Biochemist: The target is a DUF4913 domain-containing protein from Phytoactinopolyspora, and the site is a largely helical surface mixing hydrophobic and charged side chains.

The target's sequence is MLSVADRSRDLDDGPDPGPARPINWDRLSASEAEREWLVLNKWVDWLRSTYNLTDFVVPPYWHRHPALVWELSALHLYWLDAYSGCARDPLNWHREFADSRARLREWVASSGEMSSITWPGESGANTRHDADFVLFVADDVNRRRAAETARHDDGRNPR

The starting minibinder, 81 residues long, is SEAEEEEKLAYAETILRLFPYILENNDKALDDYERNDDWQDMFDRLLKKIGLSDDDREEFVEEFEEAVDELIEEAERRKRR

In silico complex, binder last:
């Protein structure tokens, strides 16, 4: 009898030529999460620069806020799909992006992100943001790896 | 505890893999790190934050320096094209 986890895996197993599949950040393996964090961070940097997004929409430590991560991840995947299809698809993406900007701004404002996040010290703000991102991702990947190892080692005699 | 130490080492290994990737995928960050000689200090501070011993930190810092040196050499070769 297949478990609920097995059925979820089957649903996740539909790689057809249609639109890019959504990323369920709760189901990523450690290695998948490591890859997806790096990909998303690079795209978010591009997005922020290309569209002149302010910290009120995408703050420096956006990776620490799940709602922002899930929204930006979905927006990224839709962006990839929009630029692989019909000529009107990028305009549809821009309309959804306008809605995403409003949601991001609201979530940032309600979280107190802009008022509560300070990086101690002075210069090197970009280096500190990169260091914080690396620390956060390493913690996330390590947590996922530990969970995977615990599942594989449950048959051993620990003590 | 031994399990806690193993977790710290796995954490450090992940950091070691991630830092060069950020530099490699962001030319401005790599240029900033080349001009600002604080990247080794930042990496060491991350390792201190997770609680690695001095001996383990020294080993990881050496590996980090080698990885970054490789990235700098590769970036220099690309500029010559």
């Amino acid at each position: 009898m297949l478990s609920v986890a097995d059925r979820s895996r089957d649903l996740d197993d539909g790689p057809d030529p249609g639109p890019a599949r959504p990323i369920n950040w709760d189901r990523l393996s450690a290695s998948e999460a490591e890859r997806e964090w790096l990909v998303l961070n690079k795209w978010v940097d591009w997005l922020r620069s290309t569209y002149n997004l302010t910290d009120f929409v995408v703050p420096p430590y956006w990776h620490r806020h799940p709602a922002l991560v899930w929204e930006l991840s979905a927006l990224h995947l839709y962006w990839l799909d929009a630029y692989s299809g019909c000529a009107r698809d990028p305009l549809n993406w821009h309309r959804e992006f306008a809605d995403s900007r409003a949601r991001l701004r609201e979530w940032v404002a309600s979280s107190g992100e802009m008022s509560s996040i300070t990086w101690p010290g002075e210069s090197g703000a970009n280096t500190r943001h990169d260091a914080d991102f690396v620390l956060f991702v390493a913690d996330d990947v390590n947590r996922r790896r530990a969970a995977e190892t615990a599942r594989h080692d449950d048959g051993r005699n620990p003590r | 505890s031994e399990a806690e130490e193993e977790e710290k080492l796995a954490y450090a290994e992940t950091i070691l893999r991630l830092f060069p990737y950020i530099l490699e995928n962001n030319d401005k960050a790599l240029d900033d790190y080349e001009r600002n000689d604080d990247w080794q200090d930042m990496f060491d501070r991350l390792l201190k934050k997770i609680g690695l011993s001095d001996d383990d930190r020294e080993e990881f810092v050496e590996e980090f320096e080698e990885a970054v040196d490789e990235l700098i050499e590769e970036a220099e070769r690309r500029k010559r094209r």

Structural biologist: Every structure here, and every gain, loss or lack of change in binding, is a computational estimate rather than a measurement. Each step alters the baseline, the best design so far.

Biochemist: Would a binder with E7T and T14F bind less well than the starting design?

Structural biologist: Yes, far less well, by prediction. In binder helix 1, E7 only grazes target N142, while T14 rests against target A138 and V141. The variant cannot be placed reliably. Phenylalanine may be too bulky there, though the substitutions aren't separated.

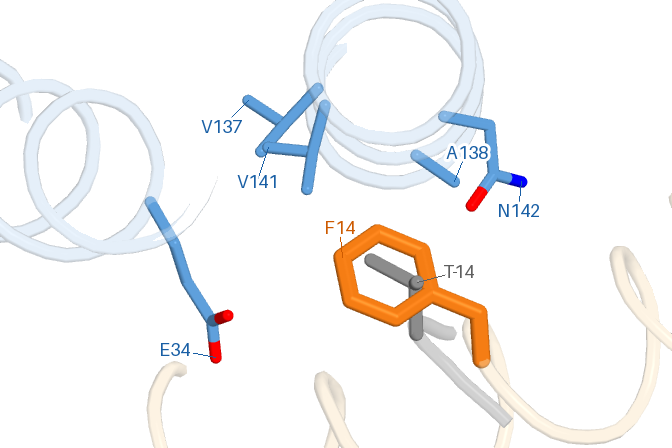
T14F near target A138 and V141, with the old side chain gray, the new one orange and target residues blue. The close-ups each come from a single predicted structure, whose polar contacts are dashed; a bond that most other predictions lack is treated as absent in the text.

Biochemist: Do Y21F and D38E weaken or strengthen binding?

Structural biologist: They strengthen predicted binding, and both enter the baseline. Binder position 21 loses its hydroxyl but stays against target L38. In helix 3, D38 has no lasting partner, whereas the longer E38 reaches target T127 and hydrogen-bonds to it. Either substitution could be responsible.

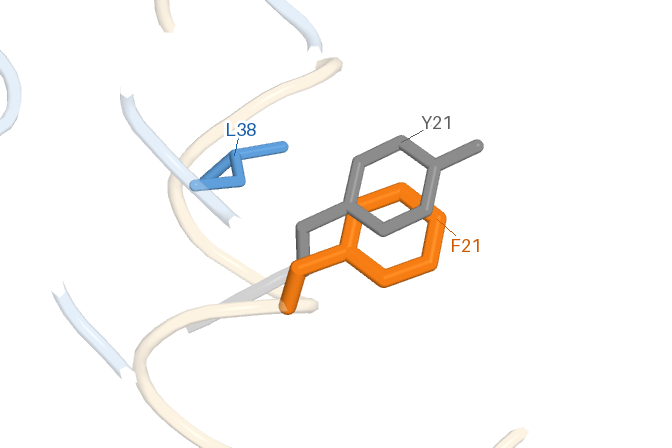
Y21F beside target L38.

Biochemist: Does E38A strengthen or weaken the complex?

Structural biologist: It weakens the modelled complex. Alanine loses both the packing and the hydrogen bond with target T127, suggesting that the glutamate contributes in this baseline.

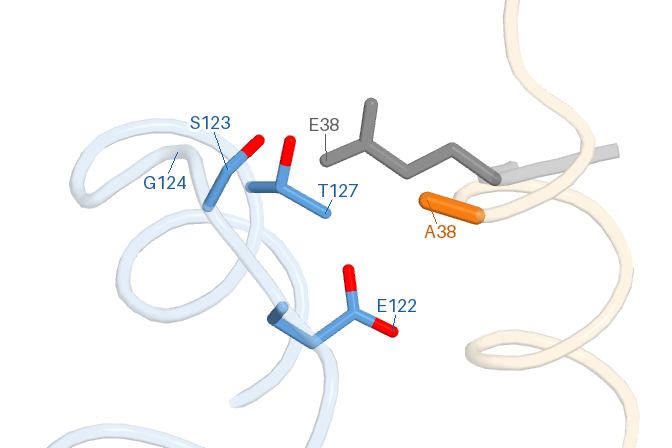
E38A near target G124 and T127.

Biochemist: Would the variant with R17L and M42T bind less well?

Structural biologist: Yes, it is expected to. L17 removes a positive charge near target R145, but also the salt bridge to target E34. Binder M42 spans target T127 and A131, while the shorter threonine reaches only T127. Either loss could matter.

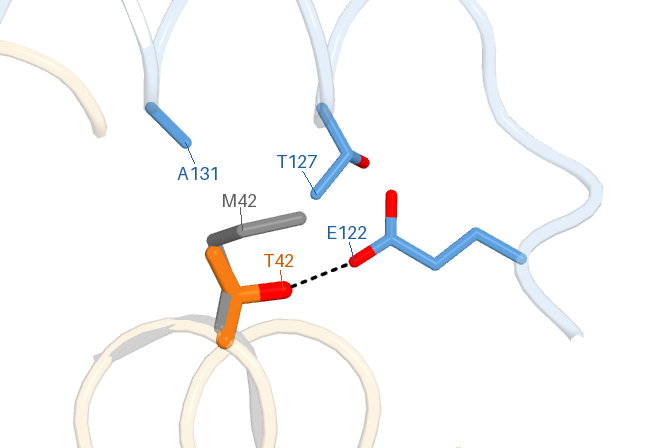
M42T near target T127 and A131, with the old binder overlaid on the new pose.

Biochemist: Does F21W weaken or strengthen binding?

Structural biologist: It weakens computed binding. Tryptophan keeps target L38 and adds K42, and binder N25 and W39 gain hydrogen bonds. However, binder T14 leaves target V141, and E38 loses its hydrogen bond to target T127. The larger ring may disturb the fit elsewhere.

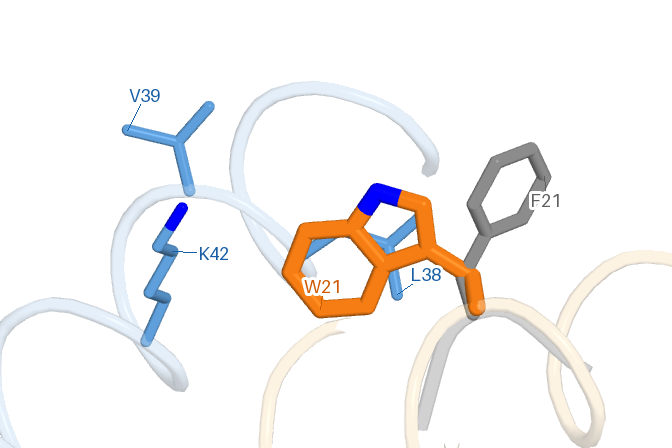
F21W beside target L38, V39 and K42.

Biochemist: Do L71A and A75H strengthen or weaken the complex?

Structural biologist: They are predicted to weaken it. Neither helix 4 position holds a target contact, before or after. Binder R17 gains packing against target E34, while M42 leaves target T127 and K49 leaves target L135. The effect is presumably indirect, perhaps through the binder's own packing.

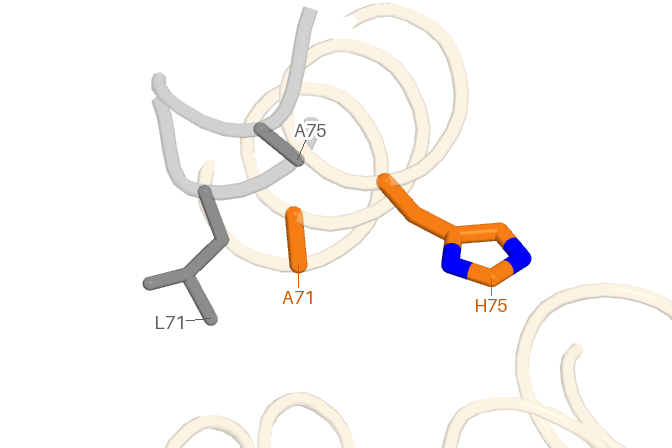
L71A and A75H, with no target residue close enough to draw.

Biochemist: Would I15M with R17K bind less well than the baseline?

Structural biologist: Yes, according to the prediction. M15 still meets target V134, and K17 preserves the salt bridge to target E34, but binder L18, M42 and K49 each lose some packing. Similar chemistry apparently doesn't guarantee the same fit.

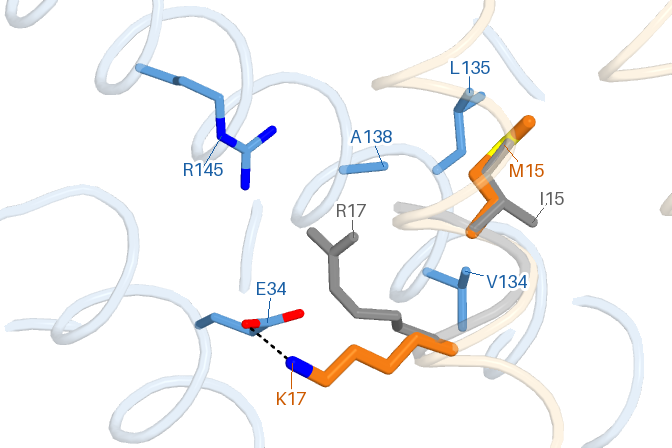
I15M and R17K near target E34, V134 and R145.

Biochemist: Does I15L alone weaken or strengthen binding?

Structural biologist: It weakens modelled binding. The side chain's contact moves from target V134 to A138, and binder M42 and K49 again let go of target T127 and L135. Isoleucine's branching close to the backbone may seat this helix better.

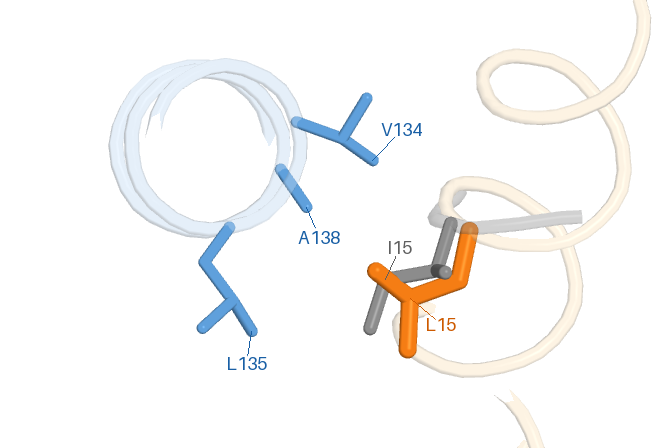
I15L among target V134, L135 and A138.

Biochemist: Do Y11H and F19A strengthen or weaken the complex?

Structural biologist: They strengthen the predicted complex greatly, and both are carried forward. Y11 lies across target L135, A138 and D139, of which H11 keeps only A138. F19 presses on target V134, which A19 merely brushes. Meanwhile binder L46 reaches V134, and R17 settles against target E34 as L18 leaves it. Smaller side chains may let the helices sit better, but the contacts don't explain so large a gain.

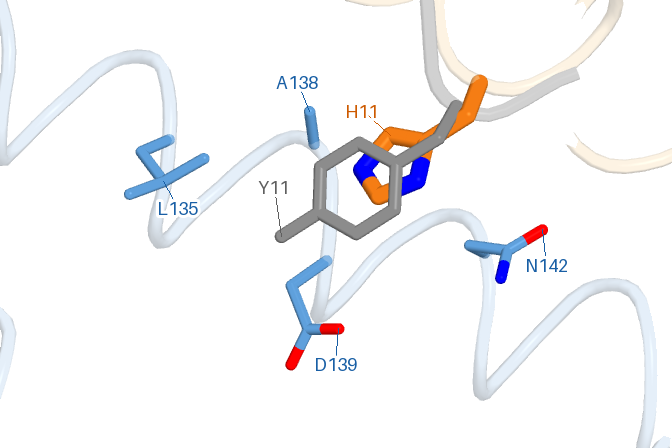
Y11H near target L135, A138, D139 and N142.

Biochemist: Would the L46K variant bind less well?

Structural biologist: No, it is expected to bind better, and it becomes the baseline. L46 touches target V134 and L135. Lysine keeps L135 and adds a salt bridge to target D139, so its hydrocarbon stem and charged tip seem to suit this boundary. The gain comes despite binder E38 leaving target T127.

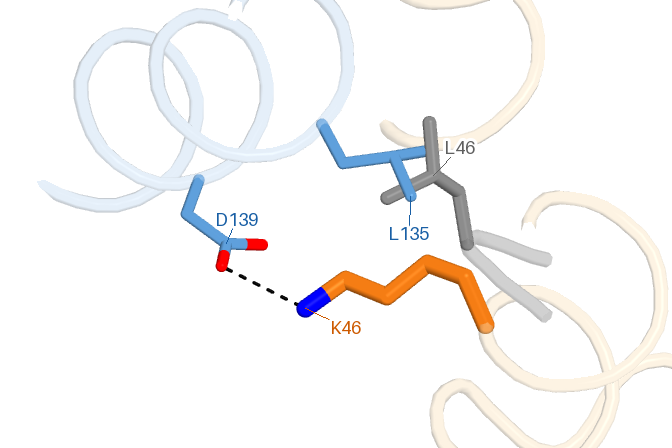
L46K beside target L135 and D139, with the old binder overlaid on the new pose.

Biochemist: Do L18V and A29R weaken or strengthen binding?

Structural biologist: Neither; predicted binding is steady, so the baseline stands. V18 keeps target E34 but trades L38, V137 and A138 for V134. In helix 2, R29 exchanges alanine's contact with target T127 for salt bridges to target D45 and D130. Gains and losses may cancel.

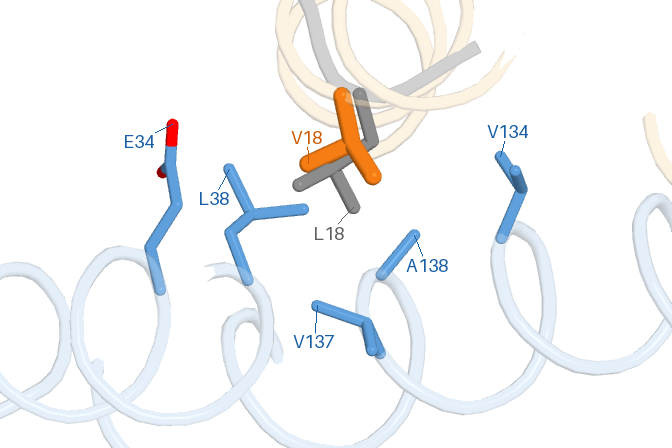
L18V among target E34, L38, V134, V137 and A138.

Biochemist: Do F21Y and K46L strengthen or weaken the complex?

Structural biologist: They weaken the computed complex sharply. Both restore starting residues. Contacts with target L38 and L135 survive, but the bridge to D139 goes, the binder shifts, and its D32 and W39 lose contacts with target T127. This fits the earlier gains at these positions, without showing which matters more.

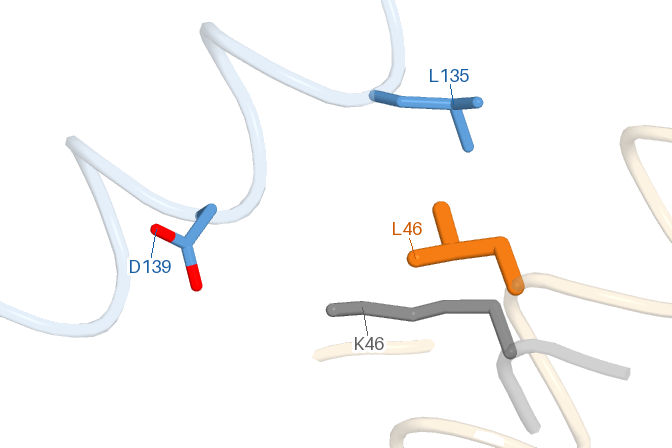
K46L beside target L135 and D139.

Biochemist: Would the F43L variant bind less well?

Structural biologist: No, about as well in the prediction, and F43 stays. The ring covers target A131, V134 and L135, while leucine scarcely reaches L135. Contacts around target T127 rearrange, including a new hydrogen bond from binder N36, which may compensate.

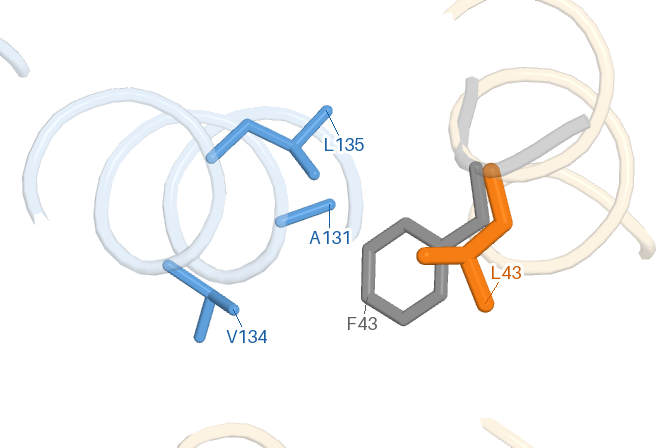
F43L near target A131, V134 and L135.

Biochemist: Do I15R and L18D weaken or strengthen binding?

Structural biologist: They weaken predicted binding severely. In the baseline, I15 and L18 cover a patch including target L38, L135, V137 and A138. No dependable bound arrangement emerges for the variant, probably because burying charges against nonpolar side chains is costly.

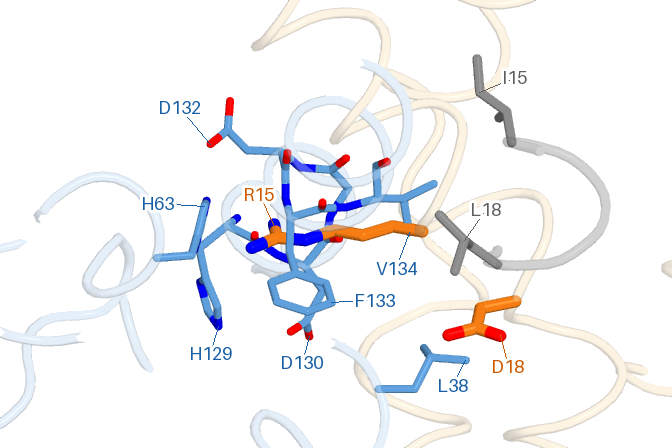
L18D and I15R with target L38, D130, F133 and V134, the variant overlaid on the earlier design's pose.

Biochemist: Do L18A and D32S strengthen or weaken the complex?

Structural biologist: They do neither in the model, and aren't kept. A18 gives up leucine's broad contacts and touches only target V134. S32 loses target N126 but still hydrogen-bonds to T127, and binder N25 gains a hydrogen bond to target K42. Position 18 seems to tolerate small nonpolar residues, at least in these pairings.

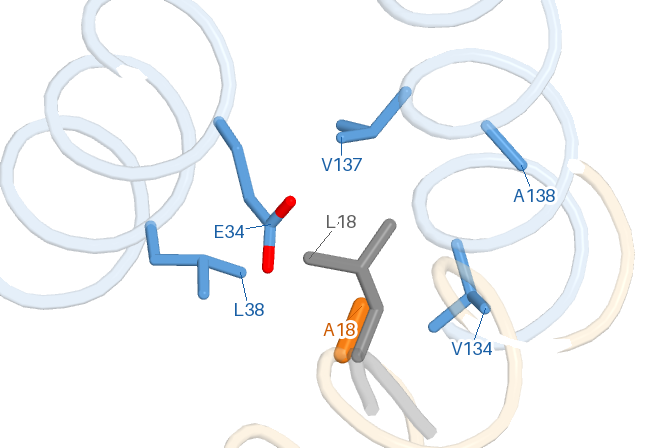
L18A among target E34, L38, V134, V137 and A138.

Biochemist: Would the E38D variant bind less well?

Structural biologist: No, it is predicted to bind about as well, so E38 remains. In this baseline the glutamate forms a salt bridge with target R128, and aspartate does the same. Chain length appears to matter little with that partner.

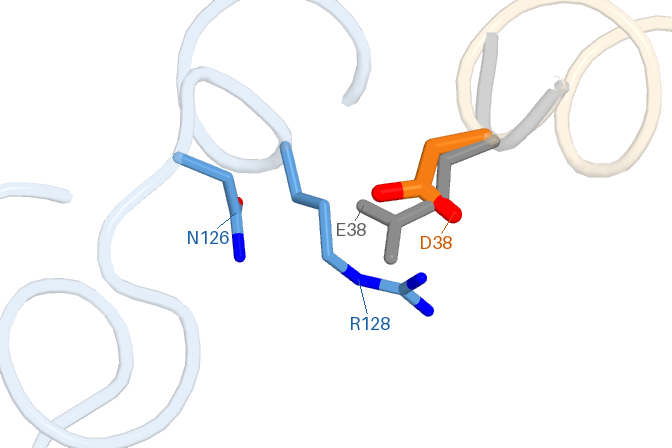
E38D near target N126 and R128, with the old binder overlaid on the new pose.

Biochemist: Which design is best overall?

Structural biologist: The one carrying Y11H, F19A, Y21F, D38E and L46K. It has a confidently modelled interface and is predicted to bind far better than the start.

Its sequence is SEAEEEEKLAHAETILRLAPFILENNDKALDDYERNDEWQDMFDRKLKKIGLSDDDREEFVEEFEEAVDELIEEAERRKRR

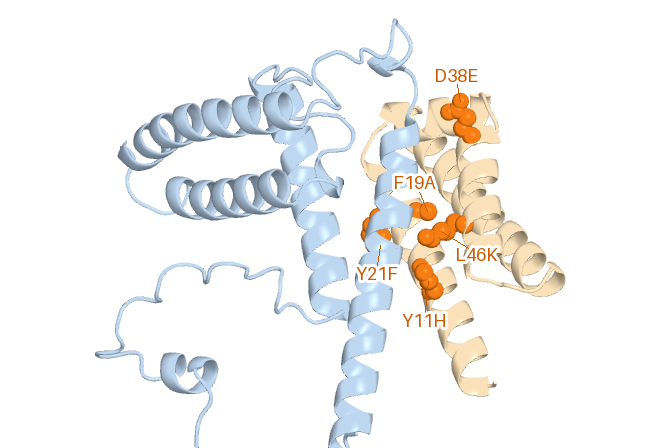
The final complex, with the target pale blue, the binder pale orange and side chains that differ from the start as orange spheres.

Biochemist: What does this target want from a binder?

Structural biologist: The predictions favor a nonpolar center. In helix 1, binder T14, I15, L18, F21 and I22 cover target L38 and the helical face from V134 to V141, while M42 and F43 in helix 3 cover target A131 and L135. Isoleucine is preferred at 15 and phenylalanine at 21, and the smaller H11 and A19 are favored as a pair. Positions 18 and 43 allow some shrinking.

Around that center, they favor complementary charges: binder K46 facing target D139, R17 facing target E34, and either acidic residue at 38 facing target R128. Binder D32 and W39 supply hydrogen bonds to target T127.

They disfavor leucine at 15, tryptophan at 21 and alanine at 38. On the evidence of paired substitutions, they also discourage a large ring at 14, charges at 15 and 18, and assuming that helix 4 is free to change because it lies outside the interface.